Substitutions in a nanobody designed against an SIS domain-containing protein

The target was an SIS domain-containing protein from a Phycisphaerae bacterium.

Target sequence: MKSHSDHSAAMTRAIEEAGRVPALMMQRVDVLSSVADLLISRLREERKVLTCGNGGSAAEASHLAEELVGRFRADRRALPAVCLCADAAALTCIANDWDYAEVFARQVEAHGAAGDVLIALSTSGRSPSIVRALERGRQRGLTTVGLLGSAGSPAQPLCDLSLTLDGLSAARVQEAHLLAIHLLLEQIDAAFAA

Starting nanobody, numbered sequentially along the chain: QVQLQESGGGLVQAGGSLRLTCALSERTAFAPVMGWFRQPPGKEREFVASLRRYSGSTHYTDSVKGRFTISRDNAENTLYLQMNSLKTEDTAVYYCAANGQVDSPEKESNYYWGQGTQVTVSS

This is the structural model for those sequences.
Amino acid sequence: MKSHSDHSAAMTRAIEEAGRVPALMMQRVDVLSSVADLLISRLREERKVLTCGNGGSAAEASHLAEELVGRFRADRRALPAVCLCADAAALTCIANDWDYAEVFARQVEAHGAAGDVLIALSTSGRSPSIVRALERGRQRGLTTVGLLGSAGSPAQPLCDLSLTLDGLSAARVQEAHLLAIHLLLEQIDAAFAA
Amino acid sequence: QVQLQESGGGLVQAGGSLRLTCALSERTAFAPVMGWFRQPPGKEREFVASLRRYSGSTHYTDSVKGRFTISRDNAENTLYLQMNSLKTEDTAVYYCAANGQVDSPEKESNYYWGQGTQVTVSS
Repeated sequence: MKSHSDHSAAMTRAIEEAGRVPALMMQRVDVLSSVADLLISRLREERKVLTCGNGGSAAEASHLAEELVGRFRADRRALPAVCLCADAAALTCIANDWDYAEVFARQVEAHGAAGDVLIALSTSGRSPSIVRALERGRQRGLTTVGLLGSAGSPAQPLCDLSLTLDGLSAARVQEAHLLAIHLLLEQIDAAFAA
Repeated sequence: QVQLQESGGGLVQAGGSLRLTCALSERTAFAPVMGWFRQPPGKEREFVASLRRYSGSTHYTDSVKGRFTISRDNAENTLYLQMNSLKTEDTAVYYCAANGQVDSPEKESNYYWGQGTQVTVSS
């Protein structure tokens, strides 16, 4: 029979695991800097950012795109970004008429142009919809960025730049992805500040 | 599509110098780690040198330390390998490589690769 202390102990272990994220992210500053420089360069060239993810990663993909169109902290112009998770009618149409594996890839075909950037968020790096989106992005001349989980997933070789995070549960990976999103947005806001 | 393009290979006498050039593409220009690998005749491809984009830190395999220098011109999107005091054992096909990750600069599975350029060092 579980007691009150079972919940507290489980939460303590989870918080301790989350405490590993800053040190792991310090080891990733170079790839995060590369992604920031890529995004700033392409946005200055009037290219756009497409984001995608499933579940909790869809929420994070939406947050990233929204903060580019709006702003994160600094007053700056709207920047072109589209979250491919946002149009429920498109998602249901594509899933029903083709396959869920195509729900992002078909939207990359419709919206993506050479020089645009696709940012896929996937804690597993195995979801067919993510793999297909990255494949389609590469085929259409988009630069592909993965915010992923453990190294060695099928998504990873499809990314021109990827953040990988070994040894974390999916929930802790999503917390690290949120940190990455905020770090990128801070750099983009600074680059476009009036 | 060609993502990395090497040039500057050729035939050179031992003790000579050669400078390899690698043109980066739009896709590879932002890679956090760039490097050079080589494949000697009859052997597997081996690491030669790497350069971290932001810190400027370099790493070299022991056999080339003090003789080879990796560098990058960000304005020209070009990576270089300056090879001095060349030895016959430096004979190999040299590959430019770009790595979209930072934590394993020697791990080949995460690199984009050029077509290679032949360097032949005669005695």

All structures and binding outcomes described here came from a predictive model and were not measured.

The first mutant combined R27Y in CDR1 with R52K in CDR2 and was predicted to bind more weakly than the starting design, which remained the current lead. R27 had formed a salt bridge with target D160, whereas tyrosine offered only a hydrogen bond to the backbone of target G141. Lysine at 52 kept the positive charge but, being shorter than arginine, hardly reached target D30. Binder R53 gained a salt bridge to target D37, apparently too little to compensate.

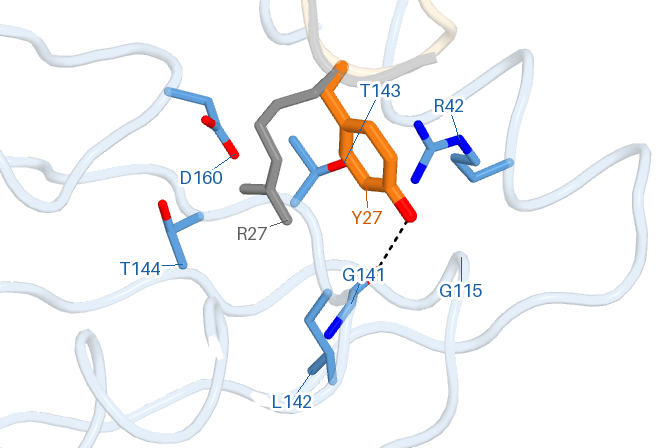
R27Y near target G141, L142 and D160, with the old side chain in gray, the new one in orange and target residues in blue. These views use one predicted model apiece and draw its polar contacts as dashes; only those that persist from model to model count as bonds in the text.

With R52Y and R53T, both in CDR2, predicted affinity was lower than for the current lead. Tyrosine could not replace the salt bridge from R52 to target D30, and threonine gave up the faint contact R53 had made with target S34 and D37. Removing positive charges beside these aspartates was a plausible cause, although binder Y54 and Y112 also lost some contact.

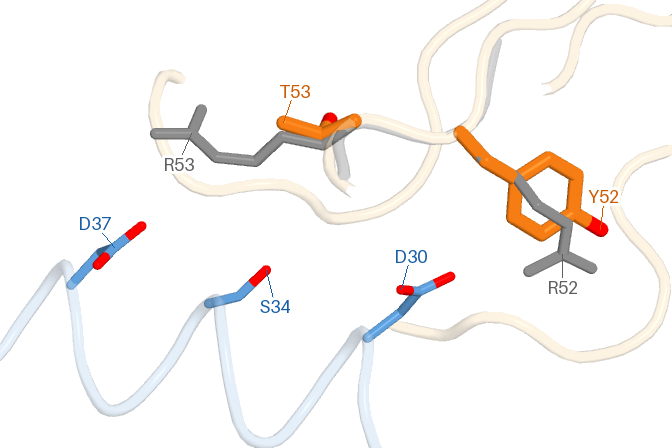
R52Y and R53T beside target D30, S34 and D37.

Pairing Y54G in CDR2 with D103E in CDR3 left predicted affinity about the same, and the current lead was kept. Y54 had lain across target D30, S33, S34 and D37, hydrogen bonding as it did so, and glycine retained none of this. The longer glutamate also lost the salt bridge from D103 to target R28. Binder R53, however, settled against target D37 and formed a salt bridge, which may have offset these losses.

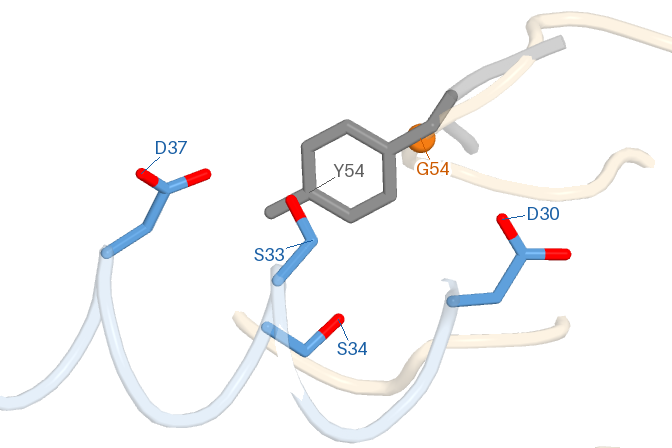
Y54G beside target D30, S33, S34 and D37.

The mutant carrying F30M in CDR1 and R52Q was strongly disfavored by the calculation. The model could not place it reliably, so only the earlier contacts offered clues. The F30 ring had rested against D37, L38 and S41 on a target helix, and R52 had paired with target D30. A flexible methionine and a neutral glutamine probably weakened both sites, but their shares could not be separated.

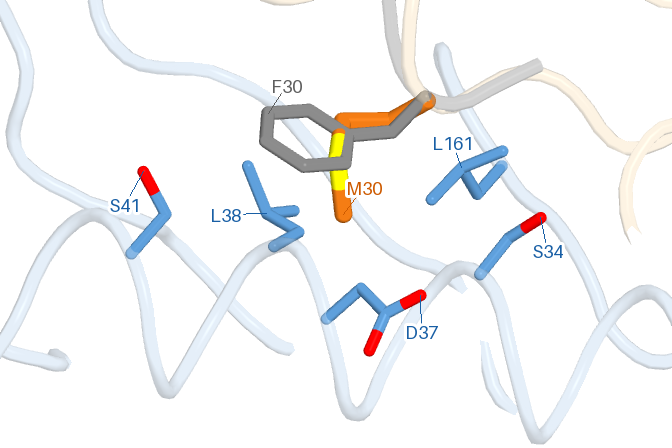
F30M, superimposed on the current lead's pose, near target D37, L38 and S41.

P32A in CDR1, together with N110L in CDR3, gave what was expected to be a weaker binder. The proline ring had fitted against target D30 and V31, while alanine only grazed target S34 and L161. Leucine made fuller contact with target Q156 and P157 than N110 had, and binder R53 again paired with target D37. The loss of proline's fit, and perhaps its stiffening of the loop, seemed to outweigh those gains.

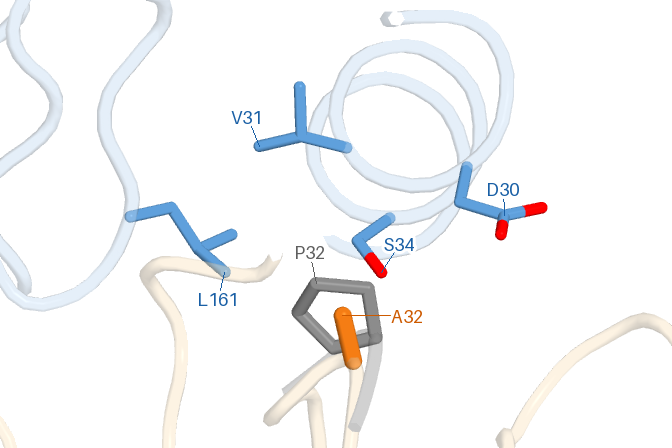
P32A among target D30, V31, S34 and L161.

Next came R27V with Q101G in CDR3, a mutant that was predicted to bind more tightly and became the current lead. Valine stayed in contact with target D160, giving up arginine's salt bridge and its hydrogen bond to the target L142 backbone, but also removing a positive charge close to target R138. Glycine dropped the hydrogen bonds from Q101 to target Q156 and S162. Relief of repulsion, a more adaptable CDR3 or the accompanying salt bridge from binder R53 to target D37 could each have helped.

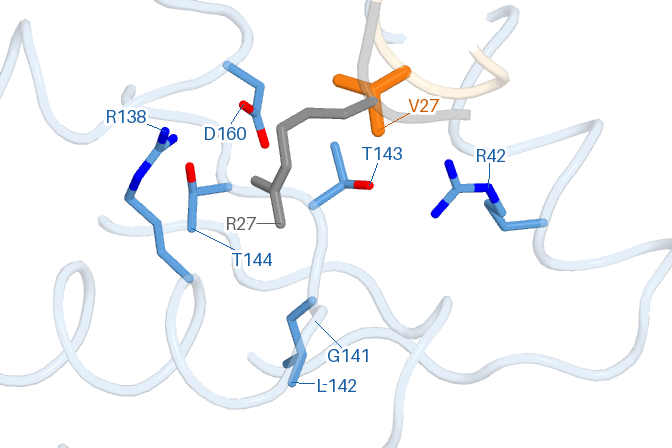
R27V near target R138, L142 and D160.

When A31L in CDR1 was combined with Y54G, predicted affinity was far lower than for the current lead, and no dependable binding geometry emerged. A31 had sat just within reach of target S34 and L161, while Y54 had covered target S33, S34 and D37. Because Y54G had been tolerated earlier, albeit in another background, suspicion fell mainly on leucine being too bulky for position 31.

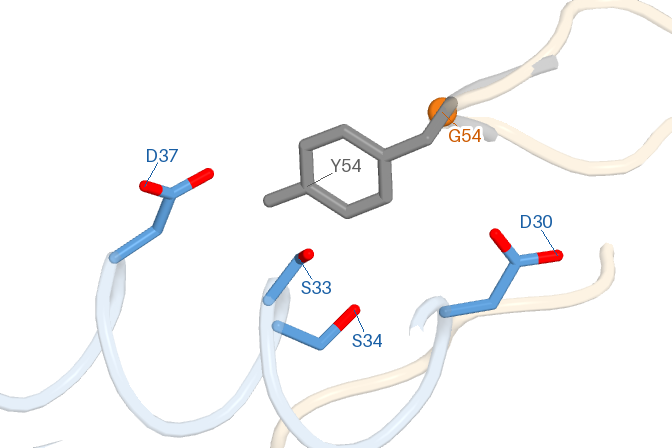
Y54G, superimposed on the current lead's pose, beside target S33, S34 and D37.

E26Y and P32Y, both in CDR1, were expected to make a much weaker binder, and its placement on the target was uncertain. E26 had hydrogen bonded to target R42 through its backbone, with its charge unfavorably near target E45, so that side chain looked replaceable. P32 had nestled against target D30, V31 and S34. A large ring there may have crowded the target helix, though harm from Y26 could not be excluded.

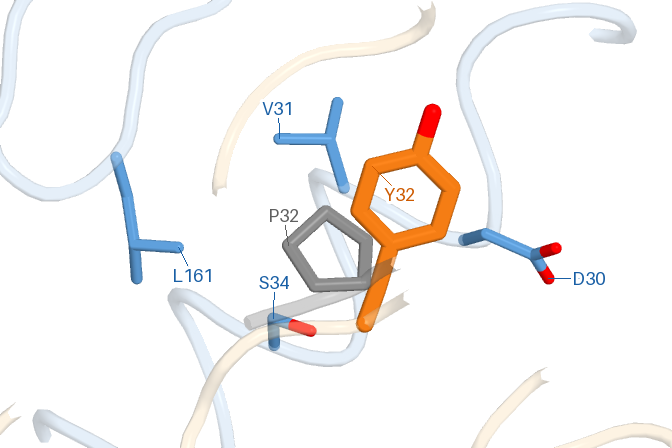
P32Y among target D30, V31, S34 and L161.

The calculation heavily disfavored A31Q with D103N and gave no trustworthy arrangement for the complex. Asparagine removed the charge that had paired D103 with target R28, yet losing that salt bridge had been tolerated in the D103E mutant. Glutamine at 31 was therefore the likelier problem. Like leucine, it asked for more room than alanine beside target S34 and L161.

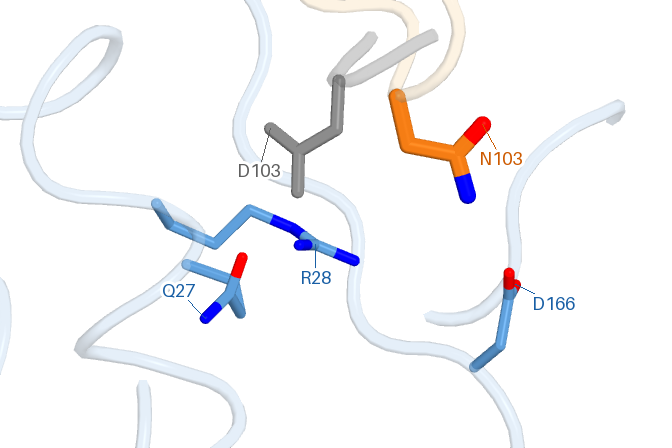
D103N, superimposed on the current lead's pose, near target Q27, R28 and D166.

The mutant with Y54K and D103P was favored by the calculation and took over as the current lead. Lysine stayed against target S33 and exchanged tyrosine's hydrogen bond to target D37 for a salt bridge. Neighboring binder R53 drew closer to the same aspartate and gained a hydrogen bond to target S34. Proline gave up the salt bridge to target R28 but may have steadied CDR3. Better charge matching in CDR2 was an appealing explanation, although neither substitution was tested alone.

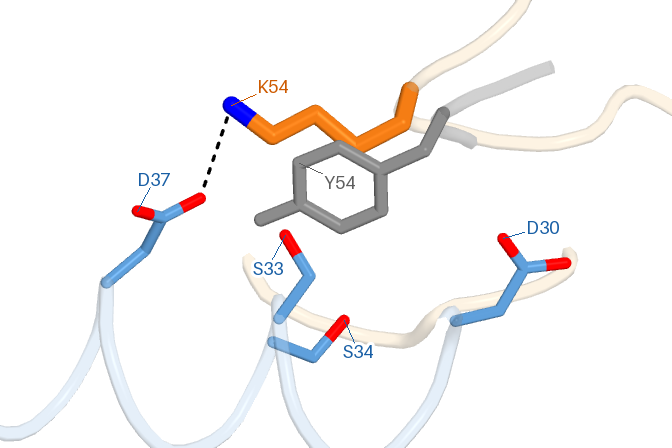
Y54K beside target D30, S33, S34 and D37.

R52N with N110F was predicted to bind more weakly than the current lead. Asparagine at 52 still reached target D30, but with a neutral hydrogen bond in place of the salt bridge. N110 had by then formed a hydrogen bond to target S162, whereas phenylalanine found no lasting contact. Binder Y111 picked up an interaction with target Q156, which apparently did not repay these polar losses.

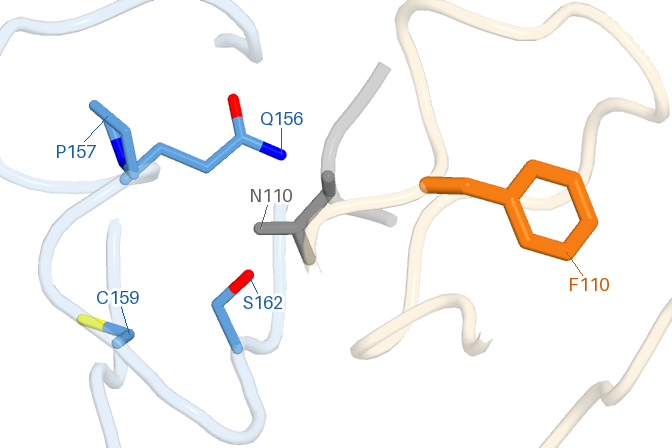
N110F near target Q156, P157 and S162.

For V27Y and F30R together, predicted affinity fell sharply, and the model did not settle on a credible complex. Tyrosine was much larger than the valine that had rested against target D160. Arginine put a flexible, charged chain where the F30 ring had covered target L38 and its neighbors D37 and S41. Nearby D37 might have welcomed the charge, but the partly hydrophobic surface probably suited it poorly. Either substitution could have contributed.

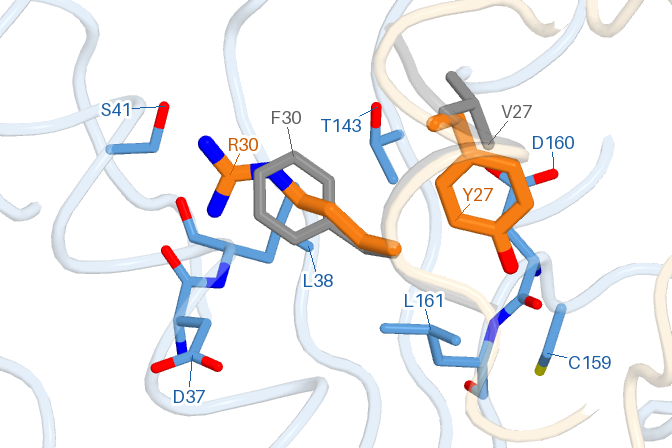
F30R and V27Y, superimposed on the current lead's pose, near target D37, L38, S41 and D160.

G101V and Y112L, both in CDR3, were disfavored by the calculation. Valine, like the glycine before it, only brushed the target around V31 and S162. The clearer change was at 112, where tyrosine had leaned on target D160 and hydrogen bonded to both it and target R138. Leucine, shorter and without a polar tip, made no persistent contact, which probably explained at least part of the decline.

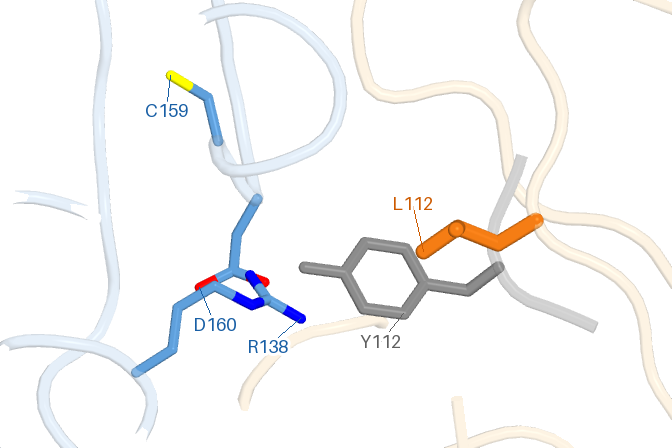
Y112L near target R138, C159 and D160.

The combination of F30I and Y112H was expected to be a weaker binder than the current lead. Isoleucine preserved the backbone hydrogen bond to target S34 and the contact with L38, but no longer covered D37 and S41. Histidine bonded to the backbone of target C159 instead of to R138 and D160. Binder E26 also traded its backbone hydrogen bond to target R42 for a salt bridge. Both smaller side chains seemed to span too little of their sites.

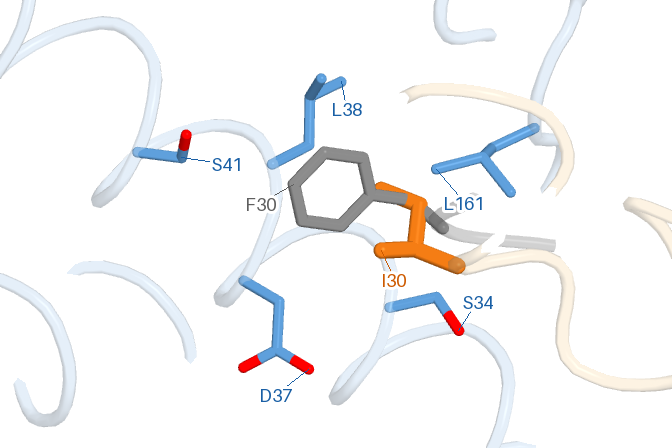
F30I near target S34, D37, L38 and S41.

Predicted affinity was lower for the CDR3 pair V102P and Y112F. Position 102 only skimmed target Q156 with either side chain. Phenylalanine kept the ring against target D160 but, lacking the hydroxyl, lost the hydrogen bonds to R138 and D160. This pointed to the hydroxyl as valuable, although proline might also have strained the loop.

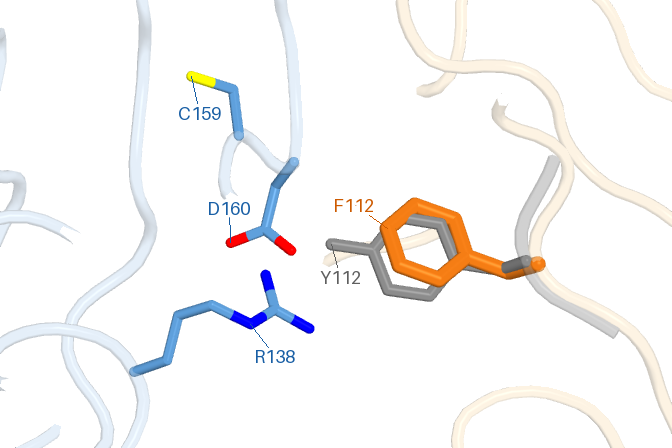
Y112F near target R138, C159 and D160.

R52M with Y112V was predicted to bind far more weakly, with no position on the target that could be trusted. Methionine had no charge to offer target D30, and valine had neither the reach nor the hydroxyl to engage target R138 and D160. Removing polar anchors from both CDR2 and CDR3 probably left too little to hold the nanobody in place.

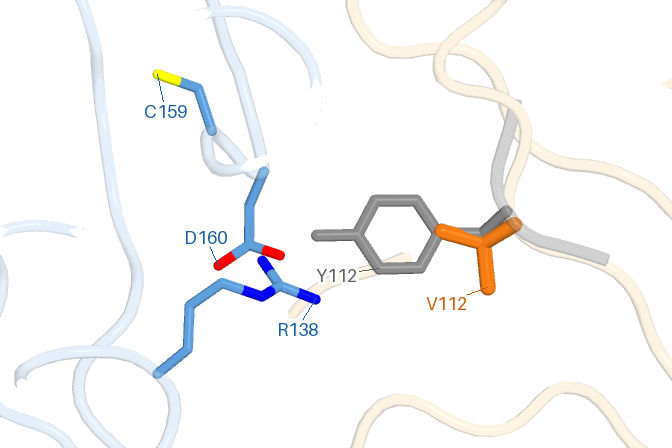
Y112V, superimposed on the current lead's pose, near target R138, C159 and D160.

A mutant bearing P32E and R53Y was strongly disfavored by the calculation, and its binding mode was left unresolved. Glutamate introduced a negative charge where proline had fitted against target D30 and V31, inviting repulsion from the aspartate. Tyrosine removed the charge with which R53 had paired with target D37. Both substitutions plausibly worked against the acidic character of this helix.

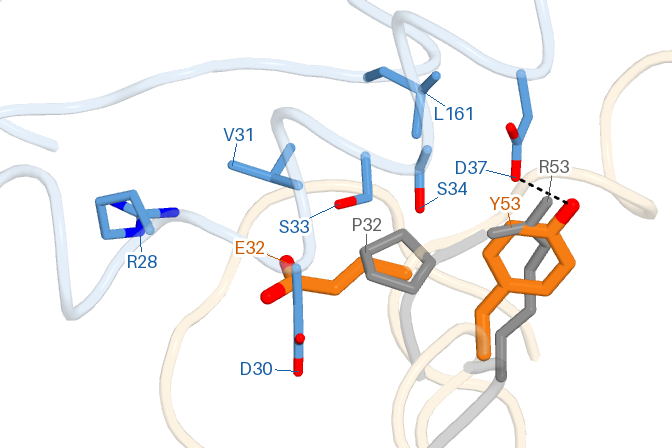
P32E and R53Y near target D30, V31, S34 and D37.

With V33L in CDR1 and K54I, predicted affinity was lower, so the current lead stood. Binder position 33 made no sustained target contact with either residue, leaving any effect there unexplained by the interface. Isoleucine lay against target D30 and S33 but lost the salt bridge from K54 to D37, suggesting that charge served this spot better than added hydrophobic contact.

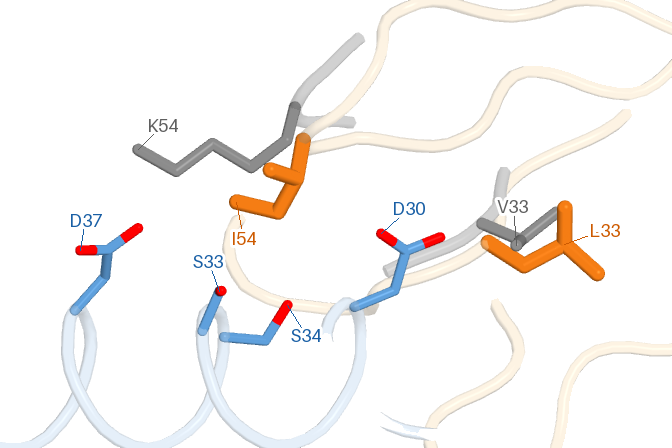
K54I and V33L, with target D30, S33, S34 and D37.

The best design overall carried R27V, Y54K, Q101G and D103P. It was predicted to bind more tightly than the starting nanobody, with a confidently modelled interface.

Final sequence: QVQLQESGGGLVQAGGSLRLTCALSEVTAFAPVMGWFRQPPGKEREFVASLRRKSGSTHYTDSVKGRFTISRDNAENTLYLQMNSLKTEDTAVYYCAANGGVPSPEKESNYYWGQGTQVTVSS

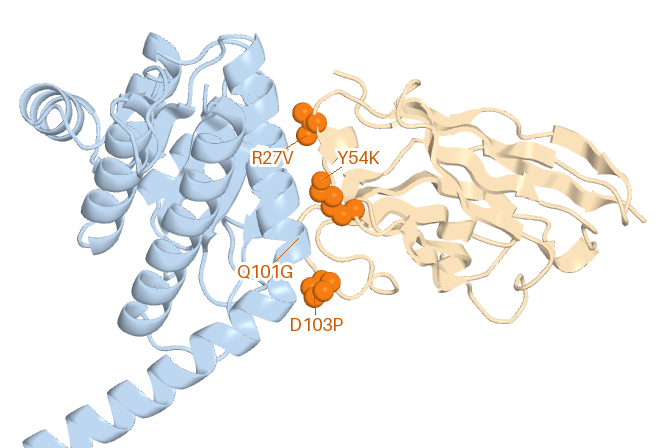
The final complex, with the target in pale blue, the binder in pale orange and side chains that differ from the start as orange spheres.

Because substitutions always came in pairs, preferences at single positions remained inferences. The predictions favored a positively charged CDR2 facing the target's acidic helix, with R52 paired to target D30, and R53 and K54 to target D37. Every mutant that replaced R52 was disfavored, even the one with lysine. In CDR1 they favored a phenylalanine ring at 30 over target D37, L38 and S41, a small alanine at 31, proline at 32 against target D30 and V31, and a compact valine at 27 beside target D160.

In CDR3 the predictions favored Y112, with its hydroxyl bonding to target R138 and D160, while the G100 backbone and N110 side chain held target S162. The Q101 hydrogen bonds and the D103 salt bridge appeared dispensable. The changes to avoid, by these calculations, were added bulk at 31 or 32, negative charge near target D30, loss of positive charge from CDR2, and replacement of F30 or Y112.